# Reading a minibinder interface on a sulfurtransferase

The target, a sulfurtransferase from Gammaproteobacteria: MNAVSPGADPAVDADGHLLDPQDWSREAAMQLAEREGLALDDRHWEILMAARDFYARFQRSPATRPLLKYLAQTLGPDKATSIYVMQLFGGGTQARTIARLAGLPKPPNCL

The starting minibinder, 65 residues long: SWEPIVDWADGLFNNGWIDEEADFVDLIAFLVDMLQDPHLSRRVRRRGTRLLNRIREKRARKRAQ

Backbone model:
Amino acid sequence: MNAVSPGADPAVDADGHLLDPQDWSREAAMQLAEREGLALDDRHWEILMAARDFYARFQRSPATRPLLKYLAQTLGPDKATSIYVMQLFGGGTQARTIARLAGLPKPPNCL
Amino acid sequence: SWEPIVDWADGLFNNGWIDEEADFVDLIAFLVDMLQDPHLSRRVRRRGTRLLNRIREKRARKRAQ
Repeated sequence: MNAVSPGADPAVDADGHLLDPQDWSREAAMQLAEREGLALDDRHWEILMAARDFYARFQRSPATRPLLKYLAQTLGPDKATSIYVMQLFGGGTQARTIARLAGLPKPPNCL
Repeated sequence: SWEPIVDWADGLFNNGWIDEEADFVDLIAFLVDMLQDPHLSRRVRRRGTRLLNRIREKRARKRAQ
């Protein structure tokens, strides 16, 4: 078995989601984030782990509004606003970005 | 299965987390999409329909104030 090189790029599909979700790790998430120009800190990790918890519980990636409600319940209202999440993960399709970095499938299109 | 997320949505509504226009729009859209599934169980369809009606009623009451 060959040693895995530090910084090896994770295998992703055309939409940027991991080909094998079981290969997700904090290191894989950091590599994916770097490709999008993001440096992950504790604030990002809280949200990524909440999204993974949501998926484990509901067997679906959260769309934006359900994610915000879940963050309000798990992290508190200050960390559950659209602006807070946008500042961390960028505007536009925040739920898709979060799902990609959390190793989850593309969320439903409820936008 | 749809049932866990319907349970969660029902809890959000019953505990007052669904009280702004954006919340109504998002949850209505979710329920309408779910209810388009022809393979949805009868129990989940009834629960989803009931929740959708309750959300629409609350939205209408809030707009009348």

The target site combined aromatic residues (F54, F58, Y70), prolines (P62, P66, P108) and positively charged side chains (R57, R60, R65, K69), spread over helices and loops. The starting binder met it with W2, P4, I5, W8 and L12 of helix 1, the loop residue W17, and A22, D23 and D26 of helix 2.

Each round made one mutation in the best design so far, the incumbent, and compared the two. All structures and binding changes were computational predictions, unconfirmed by measurement.

## 1. D23->A

D23->A, in binder helix 2, was predicted to weaken binding greatly. The aspartate had formed salt bridges with target R65 and K69, and without it the binder could not be placed reliably. Alanine has no charge to offer these basic neighbours, which suggested that charge pairing anchored the helix.

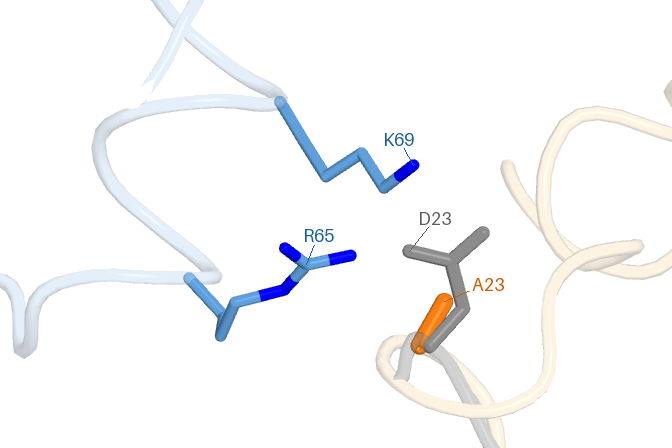
D23->A laid onto the earlier design's pose, with the old side chain gray, the new one orange and target R65 and K69 blue. These views use one predicted model apiece and draw its polar contacts as dashes; the text follows the consensus of the predictions, so the two can differ.

## 2. I5->F

I5->F, in helix 1, outperformed the start by a wide margin in silico and became the incumbent. Isoleucine had rested against target F58 and R60, whereas phenylalanine lay against F54 and F58. A flat ring probably fitted this aromatic patch better than a branched aliphatic chain. Elsewhere, binder D26 gained a hydrogen bond to the backbone of target R65, and binder D26 and L27 both reached target P66.

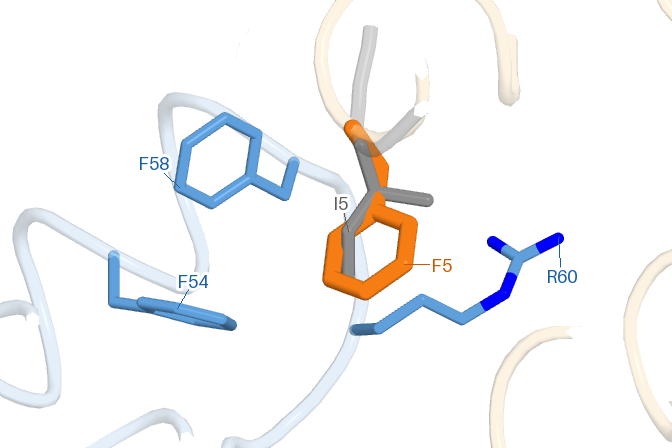
I5->F beside target F54, F58 and R60.

## 3. W8->F

For W8->F, also in helix 1, the predicted effect was strongly negative. Tryptophan had nestled among target F54, F58, P66, K69, Y70 and Q73, with a hydrogen bond to Q73. The variant had no dependable binding mode. Phenylalanine is aromatic but smaller and lacks the indole NH, so lost surface, the lost hydrogen bond or both could have been responsible.

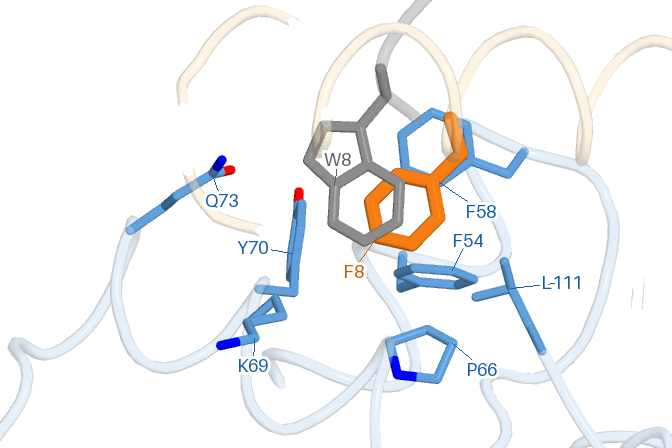
W8->F among target residues including F54, F58, Y70 and Q73.

## 4. L31->I

L31->I, in helix 2, underperformed the incumbent in silico. Neither side chain made persistent contact with the target, so the interface did not explain the result. Isoleucine branches close to the backbone and generally suits helices less well than leucine, making an effect on the binder's own fold possible.

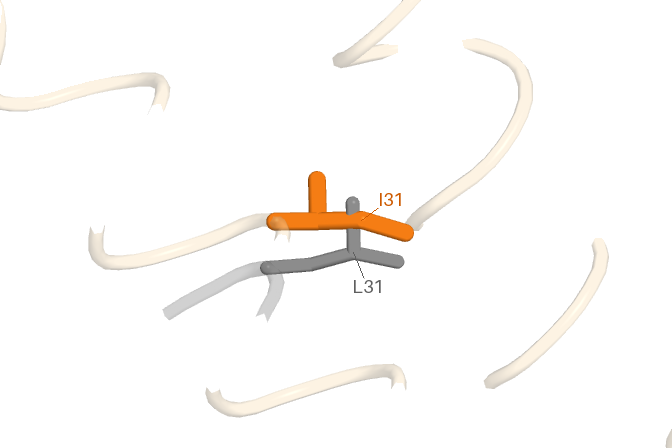
L31->I, with no target residue near enough to be drawn.

## 5. W8->E

W8->E was expected to hurt binding severely. The broad packing of the helix 1 tryptophan and its hydrogen bond to target Q73 gave way to an uncertain complex. Glutamate might in principle have paired with target K69, but it brought a charge to a largely nonpolar surface. Together with round 3, this suggested that the position needed the large indole ring.

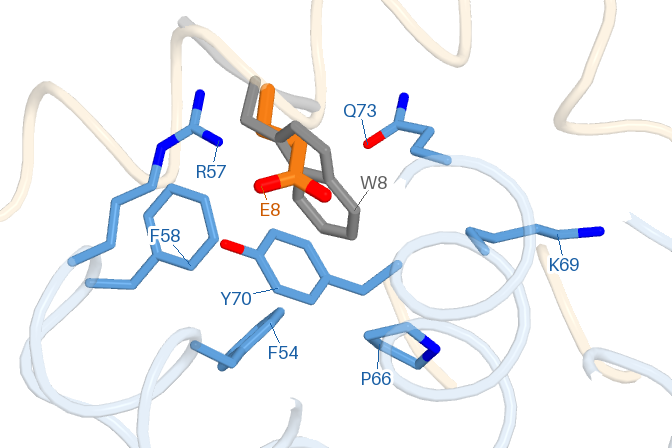
W8->E laid onto the earlier design's pose, near target F54, F58, K69, Y70 and Q73.

## 6. L12->A

L12->A, further along helix 1, underperformed heavily in silico. Leucine had leaned on target K69, whose long hydrocarbon stem can support nonpolar packing. With alanine, no convincing arrangement of the two proteins emerged. A lone methyl group may have been too short to cover the lysine or support neighbouring binder side chains.

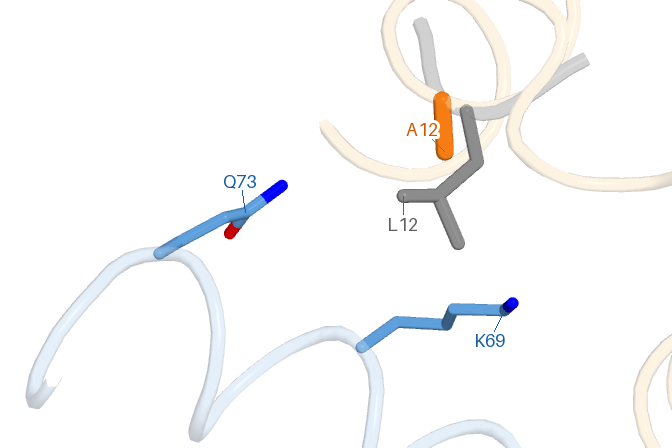
L12->A beside target K69 and Q73.

## 7. D26->L

The predicted effect of D26->L, in helix 2, was large and negative. Aspartate had fitted against target A63, R65 and P66 while hydrogen bonding to the backbone of R65. The leucine variant could not be positioned with confidence. Its side chain cannot accept a hydrogen bond, and its bulk may have crowded a stretch of backbone that needed a polar partner.

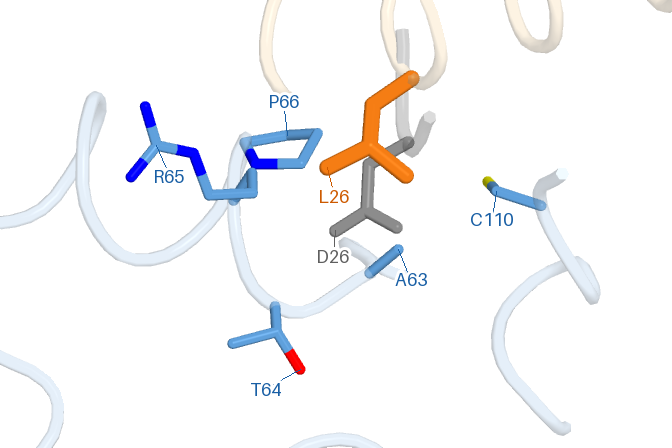
D26->L near target A63, T64, R65 and P66.

## 8. P4->A

P4->A, near the start of helix 1, was predicted to weaken binding. Alanine kept proline's contact with target F58. Binder S1 gained a backbone-to-backbone hydrogen bond with target R57, while binder W17 stopped packing against target K69. These mixed changes gave no clear explanation, although proline's rigid ring may have shaped the helix end or covered F58 better.

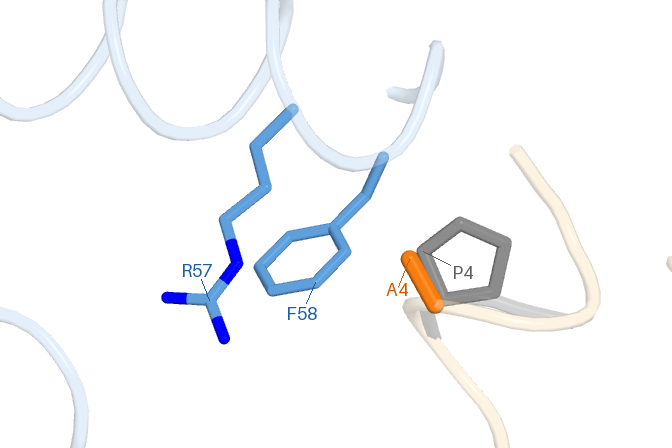
P4->A beside target R57 and F58.

## 9. F5->V

F5->V greatly underperformed in silico, so the incumbent kept its helix 1 phenylalanine. That ring had spanned target F54 and F58, and the valine variant found no reliable placement. Valine resembles a shortened isoleucine, so the result agreed with round 2: small, branched side chains seemed unable to fill the aromatic patch.

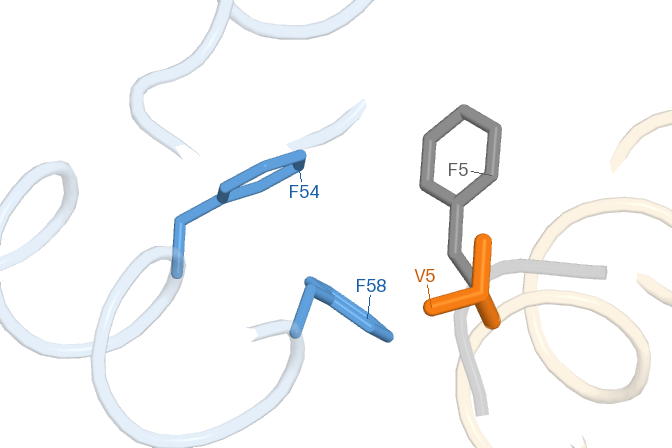
F5->V facing target F54 and F58.

## 10. F30->M

F30->M, in helix 2, was predicted to strengthen binding and was carried forward alongside I5->F. Phenylalanine had touched target R60, P62, A63, P66 and P108. Methionine exchanged R60 for F54 and kept the rest. Its flexible, nonpolar chain plausibly followed this uneven, proline-rich surface more closely than a rigid ring could.

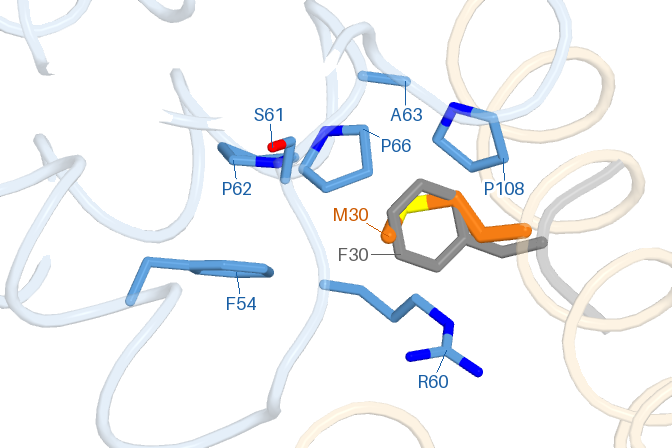
F30->M among target F54, R60, P62, A63, P66 and P108.

## 11. W2->A

For W2->A, at the tip of helix 1, the predicted effect was positive, and the mutation joined the incumbent. Tryptophan had lain against target R60, which alanine only grazed. Binder F5 and M30 now packed against R60 instead, while binder L27 drew away from target P66. Removing the bulky ring may have let the arginine settle against more central residues.

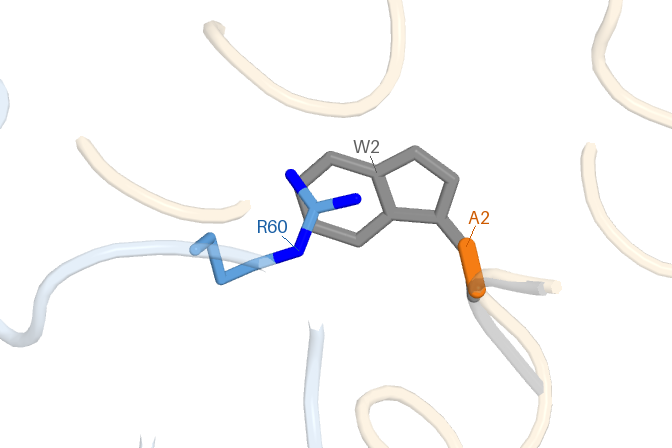
W2->A next to target R60.

## 12. A22->L

A22->L, in helix 2, left predicted binding about the same and was not kept. Both side chains touched target R65. Packing was gained between binder W8 and target Q73 and between binder L27 and target P66, but binder W17 lost its packing against target K69 and A72. These shifts may have cancelled out or simply mattered little.

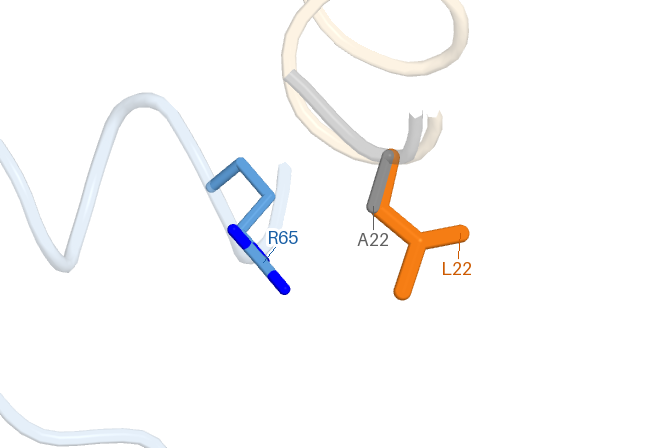
A22->L next to target R65.

## 13. L12->Q

L12->Q performed about as well as the incumbent in silico, and leucine stayed in helix 1. Where leucine had packed against target K69, glutamine only brushed K69 and Q73, and binder W17 lost its packing against target K69 and A72. The contrast with alanine hinted that length mattered more than hydrophobicity here, although the incumbent had also changed since round 6.

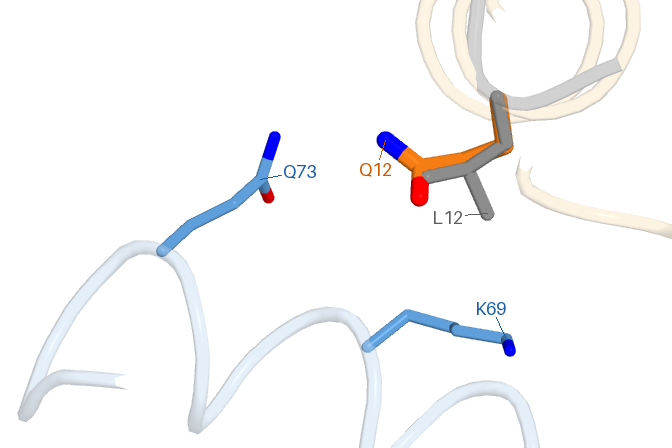
L12->Q beside target K69 and Q73.

## 14. A22->E

A22->E was expected neither to help nor to hurt, and the incumbent stood. Glutamate rested against target R65 as alanine had, without forming a salt bridge. Placing opposite charges near each other did not guarantee a useful pair. With leucine also tolerated, this helix 2 position appeared permissive.

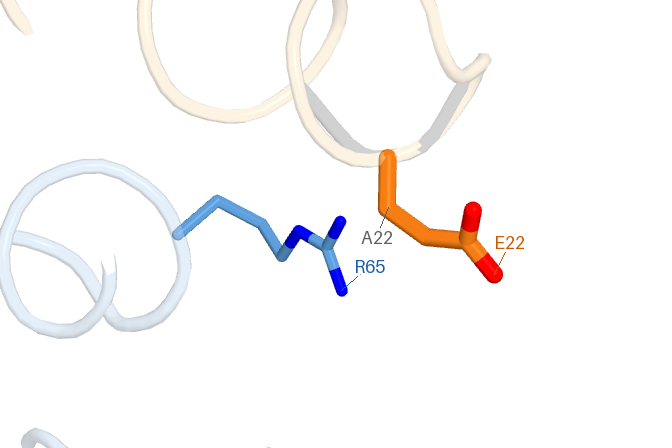
A22->E next to target R65.

## 15. W17->E

The predicted effect of W17->E, in the binder's loop, was roughly neutral, so it was not adopted. Glutamate kept the backbone hydrogen bond to target K69 but lost tryptophan's packing against K69 and A72. Meanwhile, binder W8 gained packing against target Q73, and binder L27 against target P66. The ring seemed dispensable, perhaps because a backbone bond depends little on the side chain.

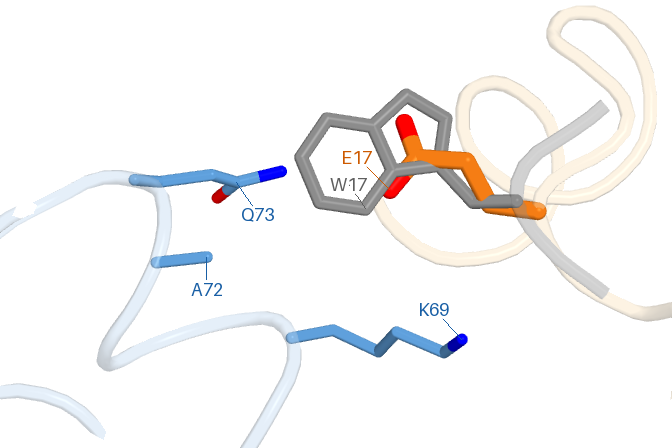
W17->E near target K69, A72 and Q73.

## 16. L27->Y

L27->Y, in helix 2, roughly matched the incumbent in silico without replacing it. Leucine had scarcely reached target P66, whereas tyrosine lay against both P66 and K69. At the same time, binder W17 lost its packing against target K69 and A72. The larger ring appeared to redistribute contact around the lysine for no net benefit.

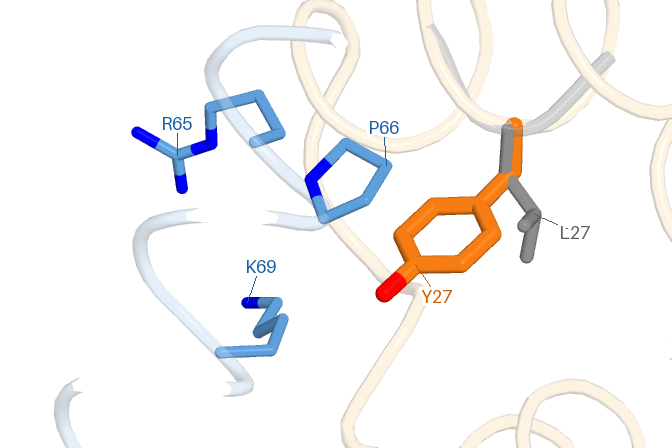
L27->Y near target R65, P66 and K69.

## 17. F5->W

F5->W made little difference to predicted binding, and phenylalanine was retained. Tryptophan met the same target residues, F54, F58 and R60, while its helix 1 neighbour W8 added packing against target Q73. Set beside isoleucine and valine, this suggested that position 5 needed a large aromatic side chain, with a single ring being enough.

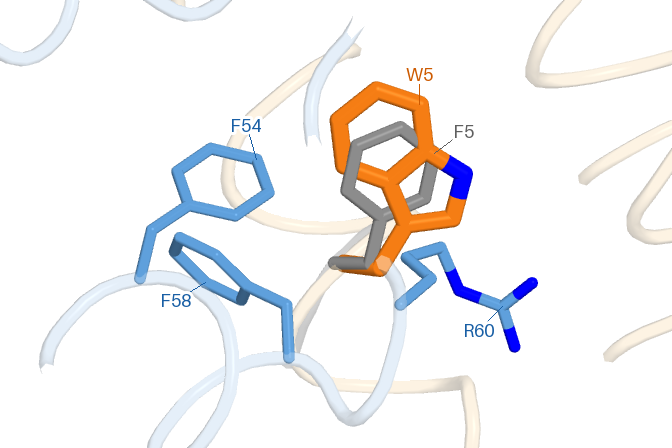
F5->W facing target F54, F58 and R60.

## 18. D26->S

D26->S came out about level in silico, leaving the incumbent unchanged. Serine still touched target R65 and hydrogen bonded to its backbone, but lacked aspartate's bond to the T64 backbone and its packing against A63 and P66. Compared with leucine, tried on an earlier incumbent, it suggested that a small hydrogen-bonding group mattered more than charge at this helix 2 position.

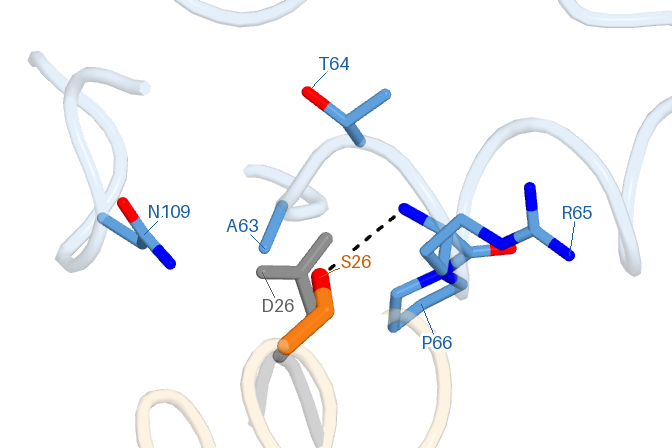
D26->S near target A63, T64, R65 and P66.

## 19. L27->F

L27->F was predicted to leave binding essentially unchanged and was set aside. Like tyrosine, phenylalanine turned leucine's glancing contact with target P66 into packing against P66 and K69, while binder W17 again lost packing against target K69 and A72. With or without a hydroxyl, a ring at this helix 2 position offered no apparent advantage.

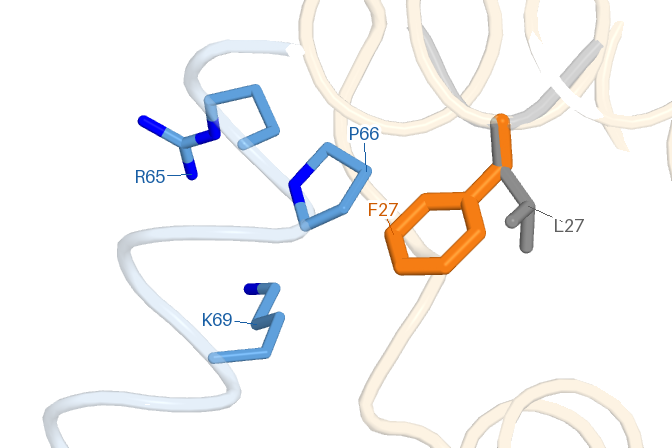
L27->F near target R65, P66 and K69.

## The resulting design

The best design carried W2->A + I5->F + F30->M. It far outperformed the start in silico, and its interface was predicted with confidence.

Its sequence: SAEPFVDWADGLFNNGWIDEEADFVDLIAMLVDMLQDPHLSRRVRRRGTRLLNRIREKRARKRAQ

Alongside the contacts already described for its residues, binder E20 formed a salt bridge with target R65. Binder A29, D33 and M34 rested against target N109, P108 and R60, respectively. These binder positions were never mutated, so their importance remained unknown.

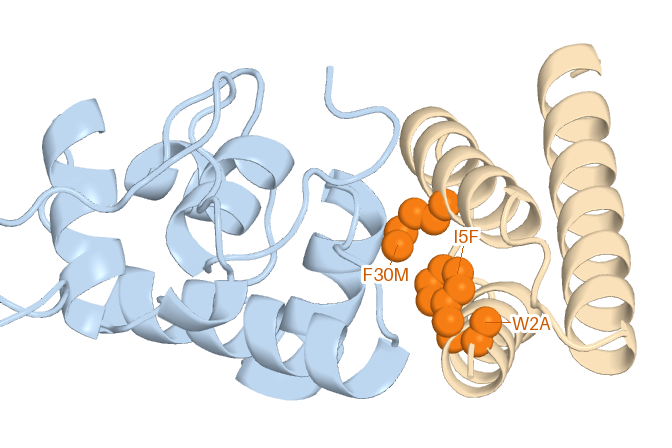
The whole final complex, with the target pale blue, the binder pale orange and the side chains that differ from the start as orange spheres.

## What this target wanted from a binder

On helix 1, the predictions favored aromatic side chains against target F54 and F58: phenylalanine or tryptophan at position 5, and tryptophan at position 8, where it also hydrogen bonded to target Q73. They preferred alanine to tryptophan at position 2, proline to alanine at 4, and a longer side chain such as leucine or glutamine at 12.

On helix 2, they favored aspartate at 23 to pair with target R65 and K69, a small polar residue at 26 to meet the target backbone, and flexible methionine at 30 over the proline-rich surface. Binder positions 17, 22 and 27 tolerated the substitutions tried but gained nothing from them.

The changes to avoid, according to the predictions, were shrinking the side chains at 5 and 8, cutting 12 back to alanine, removing the charge at 23 and putting a bulky nonpolar group at 26. Even away from the interface, isoleucine at 31 was expected to hurt.